# Reshaping a minibinder for a cellobiose-specific IIA protein

The target is the cellobiose-specific IIA component of the PTS system from Bacilli.

Target sequence: MNSEQAIFEIIANAGDARDLTYQALDQVAEGNIEKAFELVEQAEKTMDQAHNAQTKLIQQEIQGEKVDGSLLMVHAQDHLMTAISEHQMVKRMLPIFKKLMKAEAK

Starting binder: DESDRDEKLIAYTMFRRALTSELNVVTYAITIIFKLNGGGGNDAIDEIIEIVEEAIEIAEEILDEKMRELLDQ

Structure prediction before any mutation:
């Protein structure tokens, strides 16, 4: 996998993870807490793929291979950082929402 | 060195965007709480605030880690 392919893989997977994360919030708003947990789990797996691609680029650079430091690379890392932050917050918020929804149903 | 300064600007930009993303999630989460519970969600709001505070700390640690990876080249 060359660096350009890895950069696009980071962007695509980070974007997908971010989309799934916000879909989980949409499902909570609709009352579908179990679906929200499923979507967060899917986002986590997609996030792992983006992280793996980033790790490979770092290992290539450590081994002395030229890794492109372009604006596209910065953009890819920005997408991944954003996706990580949003996913972690939503993942930890879901149990709170679940508890709140159980209280409402009573 | 110009390279060092550029890397610091990139790290700062990434940190600010992470904070913006956290604010978006918090705003949506608060909206959901009001939708689900009207006015009785104070405990849930307190728990959300705690998560946000921890998420800020985690985002800062991730940013520092990425800065070290970029600078150790």
């Amino acid at each position: 996998m060359n660096s350009e392919q890895a950069i696009f893989e980071i962007i695509a997977n980070a974007g997908d993870a971010r989309d799934l994360t916000y879909q989980a919030l949409d499902q909570v708003a609709e009352g579908n807490i179990e679906k929200a947990f499923e979507l967060v789990e899917q986002a986590e797996k997609t996030m792992d793929q983006a992280h793996n691609a980033q790790t490979k680029l770092i290992q290539q650079e450590i081994q002395g291979e030229k890794v492109d430091g372009s604006l596209l690379m910065v953009h890819a890392q920005d997408h991944l950082m954003t996706a990580i932050s949003e996913h972690q917050m939503v993942k930890r918020m879901l149990p709170i929402f679940k508890k709140l929804m159980k209280a409402e149903a009573k | 060195d110009e390279s060092d300064r550029d890397e610091k600007l990139i790290a700062y930009t990434m940190f600010r965007r992470a904070l913006t993303s956290e604010l978006n999630v918090v705003t949506y989460a608060i909206t959901i709480i009001f939708k689900l519970n009207g006015g009785g969600g104070n405990d849930a709001i307190d728990e959300i605030i705690e998560i946000v505070e921890e998420a800020i700390e985690i985002a800062e640690e991730i940013l520092d880690e990425k800065m070290r990876e970029l600078l150790d080249q």

All structures and outcomes here come from computational predictions of the binding interface, not from measurements.

## 1. R17→K/A55→I/K66→I

The starting binder is our first template, the design to beat, and has no reliable placement on the target. Would R17→K in its first helix, with A55→I/K66→I in its second, be preferred?

Result: No, neither is predicted to bind better, so the template stays. The mutant also lacks a clear placement.

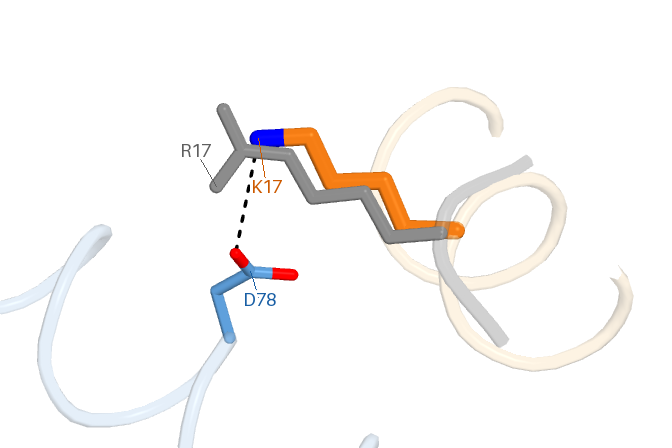
R17→K near target D78, with the old side chain gray, the new one orange and target residues blue. Each close-up shows one of several predicted models, with close polar atoms joined by dashes; some don't hold up in repeat predictions, and the text doesn't count them.

## 2. L36→K/I48→T/A55→V

None of these binder positions has dependable contacts in the template. Does the binder attach better after L36→K/I48→T/A55→V?

Result: No, it is predicted to attach less well. Two hydrophobic side chains become charged or polar, but without a trustworthy complex the cause is unknown.

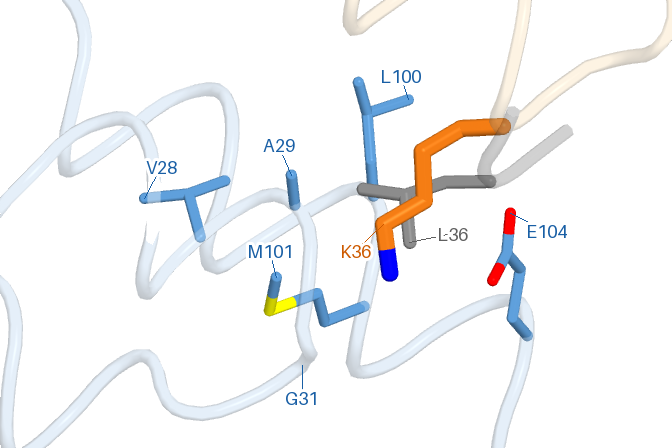
L36→K near target V28, A29, L100, M101 and E104.

## 3. I10→A/E22→M/I33→L

These changes to helix 1 shorten one side chain, remove a charge and shift a branch point. Is I10→A/E22→M/I33→L at least as good as the template?

Result: No, its predicted binding falls short. Its placement remains uncertain, so contacts offer no explanation.

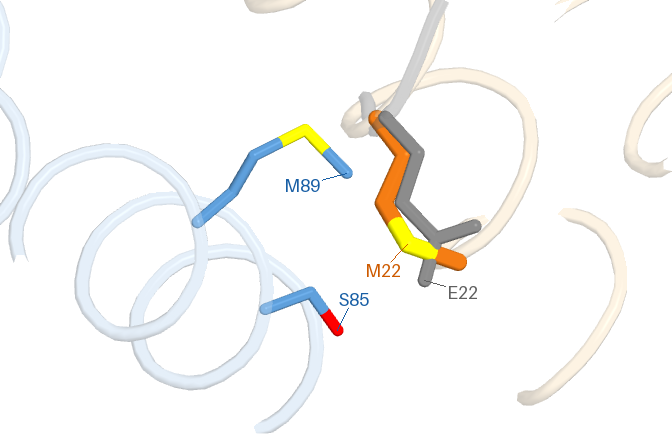
E22→M near target S85 and M89.

## 4. Y28→L/I62→L/L63→V

Helix 1 gives up an aromatic ring, and two aliphatic residues change shape in helix 2. Would Y28→L/I62→L/L63→V be preferred?

Result: No, the template is predicted to bind better. Neither docks clearly enough to show why.

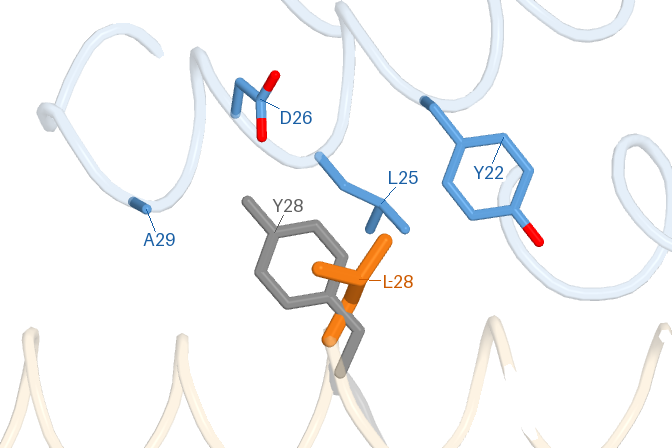
Y28→L near target Y22, L25, D26 and A29.

## 5. A18→V

Binder A18, in helix 1, has no established target partner. Does A18→V help the binder attach?

Result: Yes, it is predicted to attach better and becomes the template. The complex is now well defined, with V18 against target M81. Valine's two extra methyl groups probably supply hydrophobic contact that alanine is too short to make.

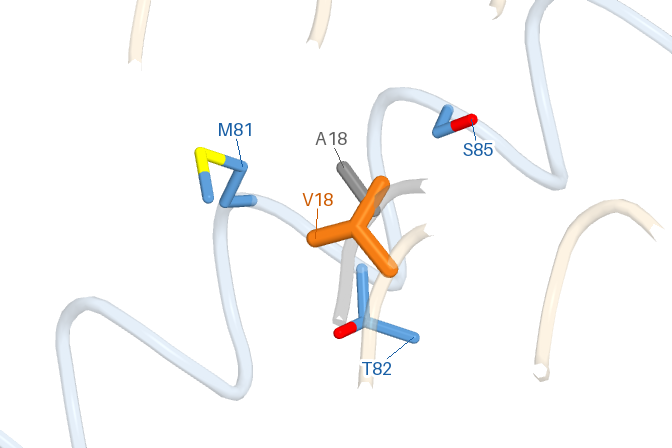
A18→V near target M81, T82 and S85.

## 6. M14→R/E22→D/A29→G

Along helix 1, M14 touches target Q77, D78 and M81. Binder E22 hydrogen-bonds to target S85 and touches M89, while binder A29 meets target M93 and F97. Does M14→R/E22→D/A29→G at least match the template?

Result: No, it falls short in the prediction and loses its reliable placement. Aspartate may be too short to reach S85, and glycine may loosen the helix, but the effects cannot be separated.

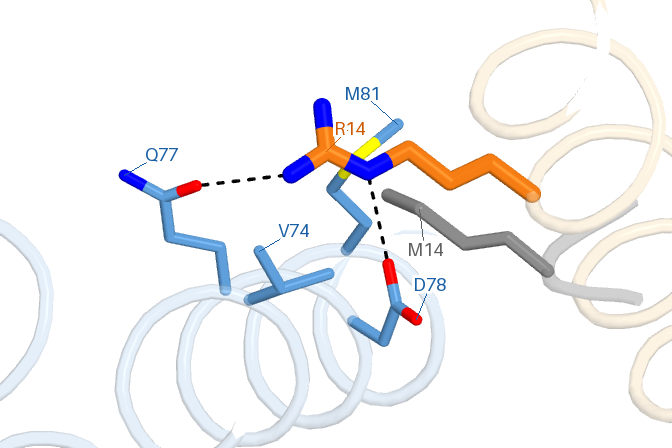
M14→R near target V74, Q77, D78 and M81.

## 7. V18→W/I51→W/K66→G

Binder V18 rests on target M81. In helix 2, I51 lies against target M89, R92 and M93, and K66 grazes target Q77. Would V18→W/I51→W/K66→G be preferred?

Result: No, the template is predicted to bind far better. No convincing complex forms, perhaps because two tryptophans overcrowd sites suited to smaller side chains.

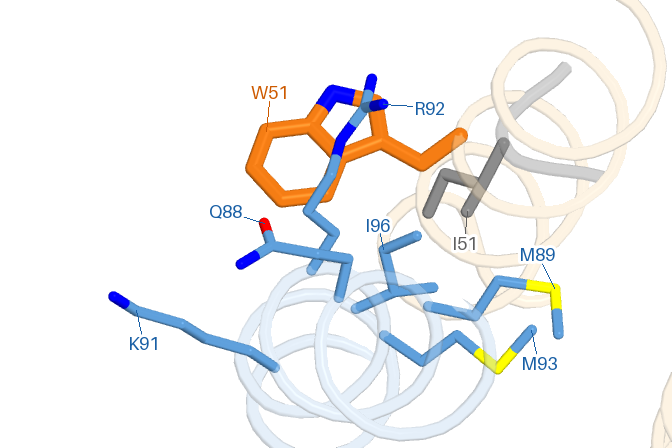
I51→W, laid onto the template's pose, near target Q88, M89, R92, M93 and I96.

## 8. I48→L

Binder I48, in helix 2, touches target M93, I96 and F97. Does the binder attach better after I48→L?

Result: No, it is predicted to attach less well, and its placement becomes uncertain. Leucine has the same size and similar hydrophobicity, so the position of the branch seems to matter.

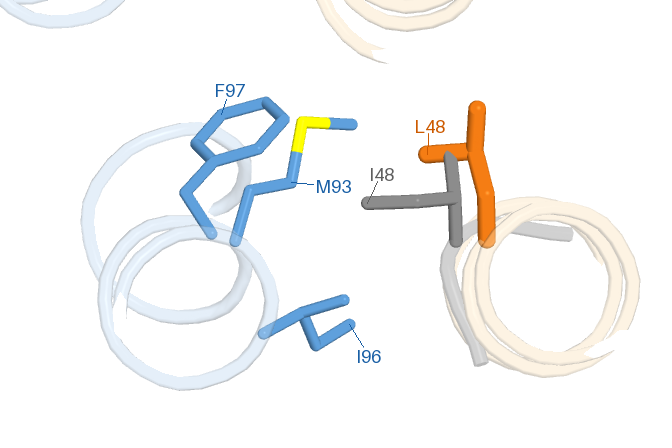
I48→L near target M93, I96 and F97.

## 9. M14→Q/S21→G/E54→D

Binder M14 contacts target Q77, D78 and M81, S21 hydrogen-bonds to target E86, and E54 forms a salt bridge with target R92. Is M14→Q/S21→G/E54→D at least as good as the template?

Result: Yes, its predicted binding is far better, and it becomes the template. Q14 keeps the M81 contact, D54 keeps the salt bridge, and G21 just brushes target Y22, T82 and E86. Binder V25 gains target V90, while I48 loses target F97. Removing the serine side chain might let helix 1 settle closer, though no single change can take the credit.

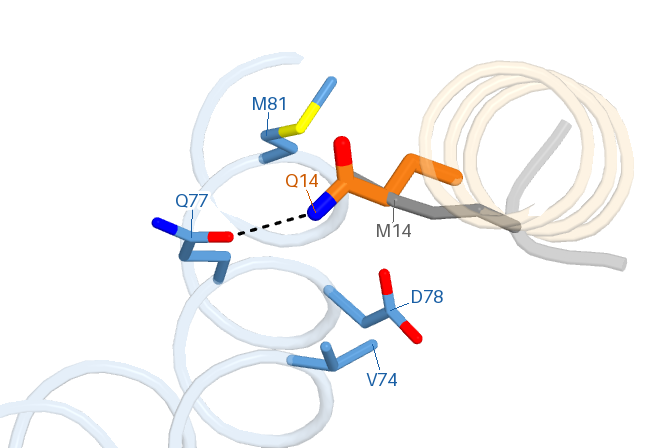
M14→Q near target V74, Q77, D78 and M81.

## 10. Q14→R/I48→M/A55→Q

Binder Q14, I48 and A55 touch target M81, M93 and M89, respectively. Would Q14→R/I48→M/A55→Q be preferred?

Result: No, the template is predicted to bind far better. Yet those contacts all survive. R14 even adds a hydrogen bond to target Q77 and a salt bridge with D78, and M48 reaches target I96 and F97. The contacts do not explain the loss.

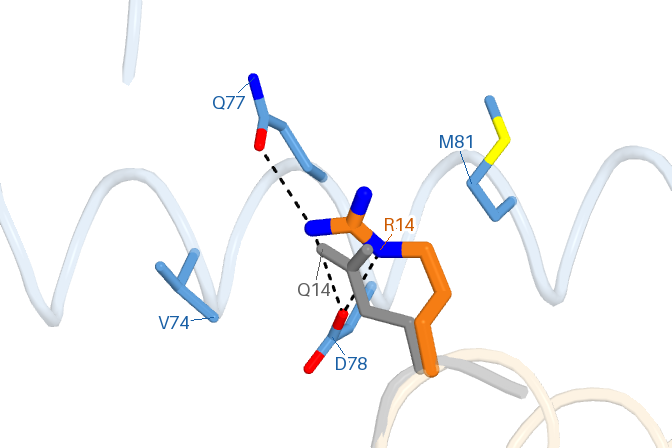
Q14→R near target V74, Q77, D78 and M81.

## 11. E22→Q/Y28→D/A29→M

Binder E22 engages target S85 and M89, and A29 faces target M93 and F97. Binder Y28 leans on target L25 and hydrogen-bonds to D26. Does E22→Q/Y28→D/A29→M improve attachment?

Result: No, predicted attachment is far worse, with no dependable placement. The new aspartate may repel target D26, and methionine may not fit where alanine does.

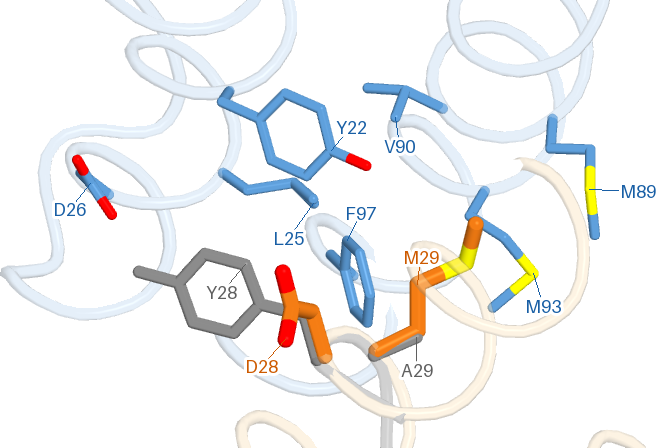
A29→M and Y28→D near target Y22, L25, D26, M93 and F97.

## 12. E22→D/V25→E/I51→L

Binder V25 nestles among target Y22, E86, M89, V90 and M93. Binder E22 bonds to target S85, and I51 covers target M89, R92 and M93. Does E22→D/V25→E/I51→L keep up with the template?

Result: No, its predicted binding falls far short, and the complex is no longer well defined. Burying a charge at position 25, beside acidic target E86, is one plausible cause.

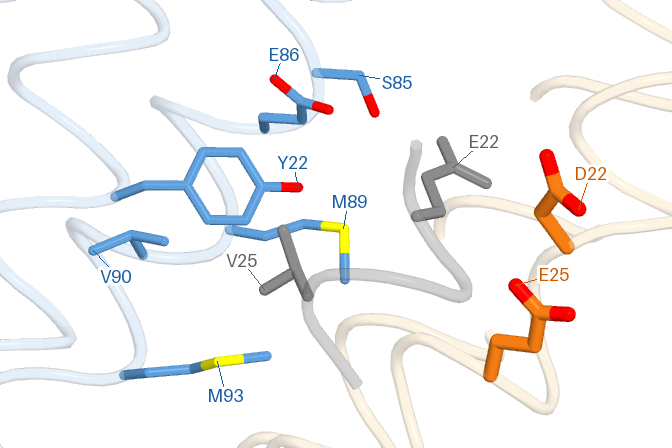
V25→E and E22→D, laid onto the template's pose, near target Y22, S85, E86, M89, V90 and M93.

## 13. I10→N/R17→Y/I48→T

Binder I10 touches target V74, R17 forms a salt bridge with target D78, and I48 meets target M93. Would I10→N/R17→Y/I48→T be preferred?

Result: No, the template is predicted to bind far better. Y17 hydrogen-bonds to target D78 and makes a backbone hydrogen bond with T82, but N10 and T48 have no consistent partners. Binder V18 shifts from target M81 to S85, and I32 loses target V28. The lost hydrophobic packing may outweigh the new polar contacts.

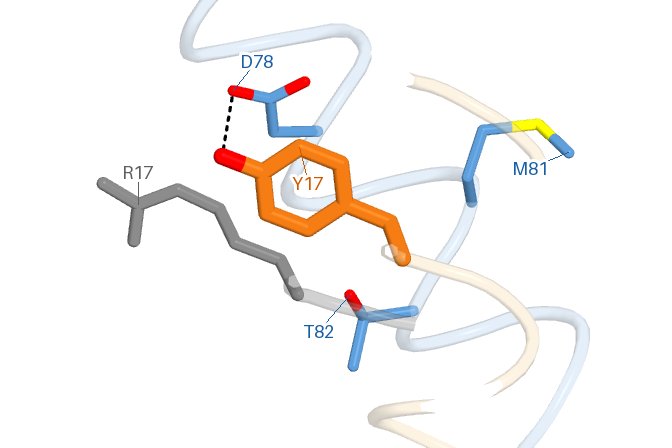
R17→Y near target D78, M81 and T82.

## 14. I10→N/R17→D/E47→Q

Binder I10 and R17 again start against target V74 and D78. In helix 2, E47 touches target I96 and forms a salt bridge with K99. Does the binder attach better after I10→N/R17→D/E47→Q?

Result: Yes, it is predicted to attach better and becomes the template. N10 and Q47 keep the V74 and I96 contacts, but both salt bridges vanish, and D17 sits beside the similarly charged target D78. These contacts leave the gain unexplained.

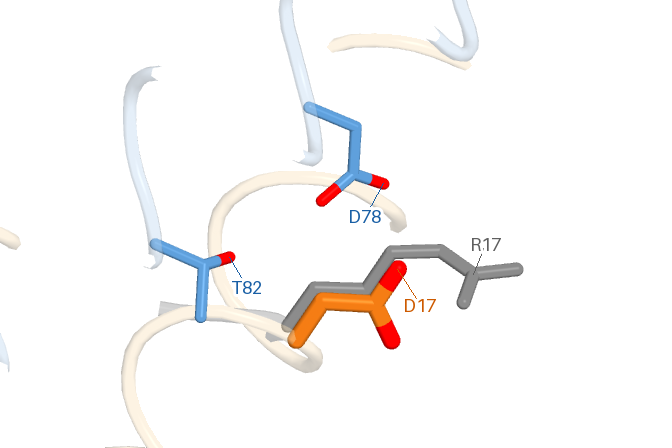
R17→D near target D78 and T82.

## 15. E22→I/I48→F/L63→I

Binder E22 engages target S85 and M89, I48 touches target M93, and L63 has no regular partner. Is E22→I/I48→F/L63→I at least as good as the template?

Result: No, it falls far short in the prediction and cannot be placed reliably. Isoleucine's side chain cannot hydrogen-bond to S85, and phenylalanine may be the wrong shape for position 48.

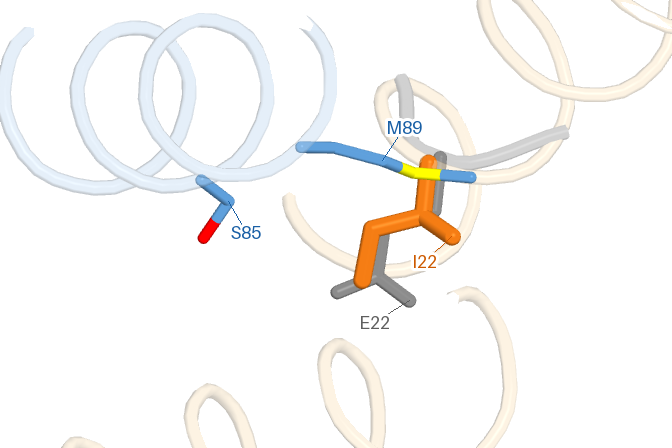
E22→I near target S85 and M89.

## 16. N37→P

Binder N37, at the end of helix 1, touches target L100. Would N37→P be preferred?

Result: No, neither is predicted to bind better, so the template stays. P37 makes no lasting contact, but binder A44 picks up target L100, which may compensate.

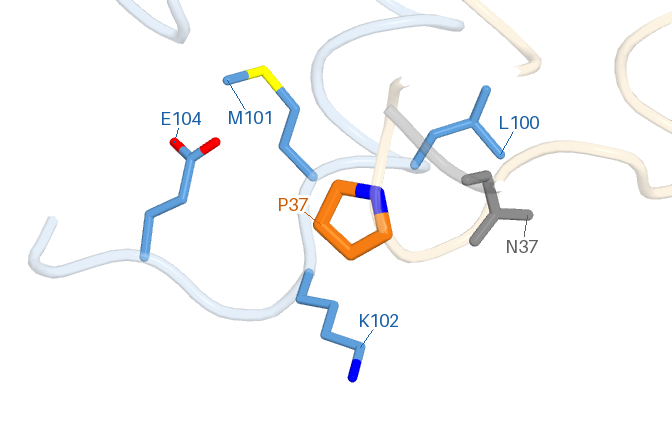
N37→P near target L100, M101, K102 and E104.

## What the predictions favor

The best design is mutant 14, predicted to bind far better than the start. It carries I10→N/M14→Q/R17→D/A18→V/S21→G/E47→Q/E54→D.

Final binder: DESDRDEKLNAYTQFRDVLTGELNVVTYAITIIFKLNGGGGNDAIDQIIEIVEDAIEIAEEILDEKMRELLDQ

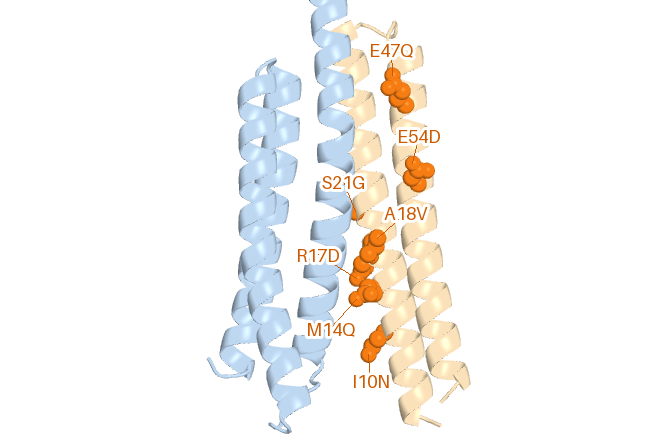
The final complex, with the target pale blue, the binder pale orange and side chains that differ from the start as orange spheres.

The predictions favor two helices that cover the target's hydrophobic strip of M81, M89, M93 and F97 with compact nonpolar side chains. The clearest evidence is for valine over alanine at binder position 18 and isoleucine over leucine at 48, each tested alone. Binder V25, A29, I32, I33, I51 and A55 extend this packing.

Around it, the favored design keeps polar partners: binder E22 for target S85, Y28 for target D26, and an acid at 54 for target R92. Every mutant replacing E22, Y28 or I48 fares worse, though usually with other changes present. Binder Q14, G21 and D54 are favored only as a group, as are N10, D17 and Q47.

The combined changes suggest avoiding bulky residues at binder positions 18, 29 and 51, acids at 25 and 28, and arginine at 14. On this surface, the predictions appear to reward a close hydrophobic fit more reliably than extra salt bridges.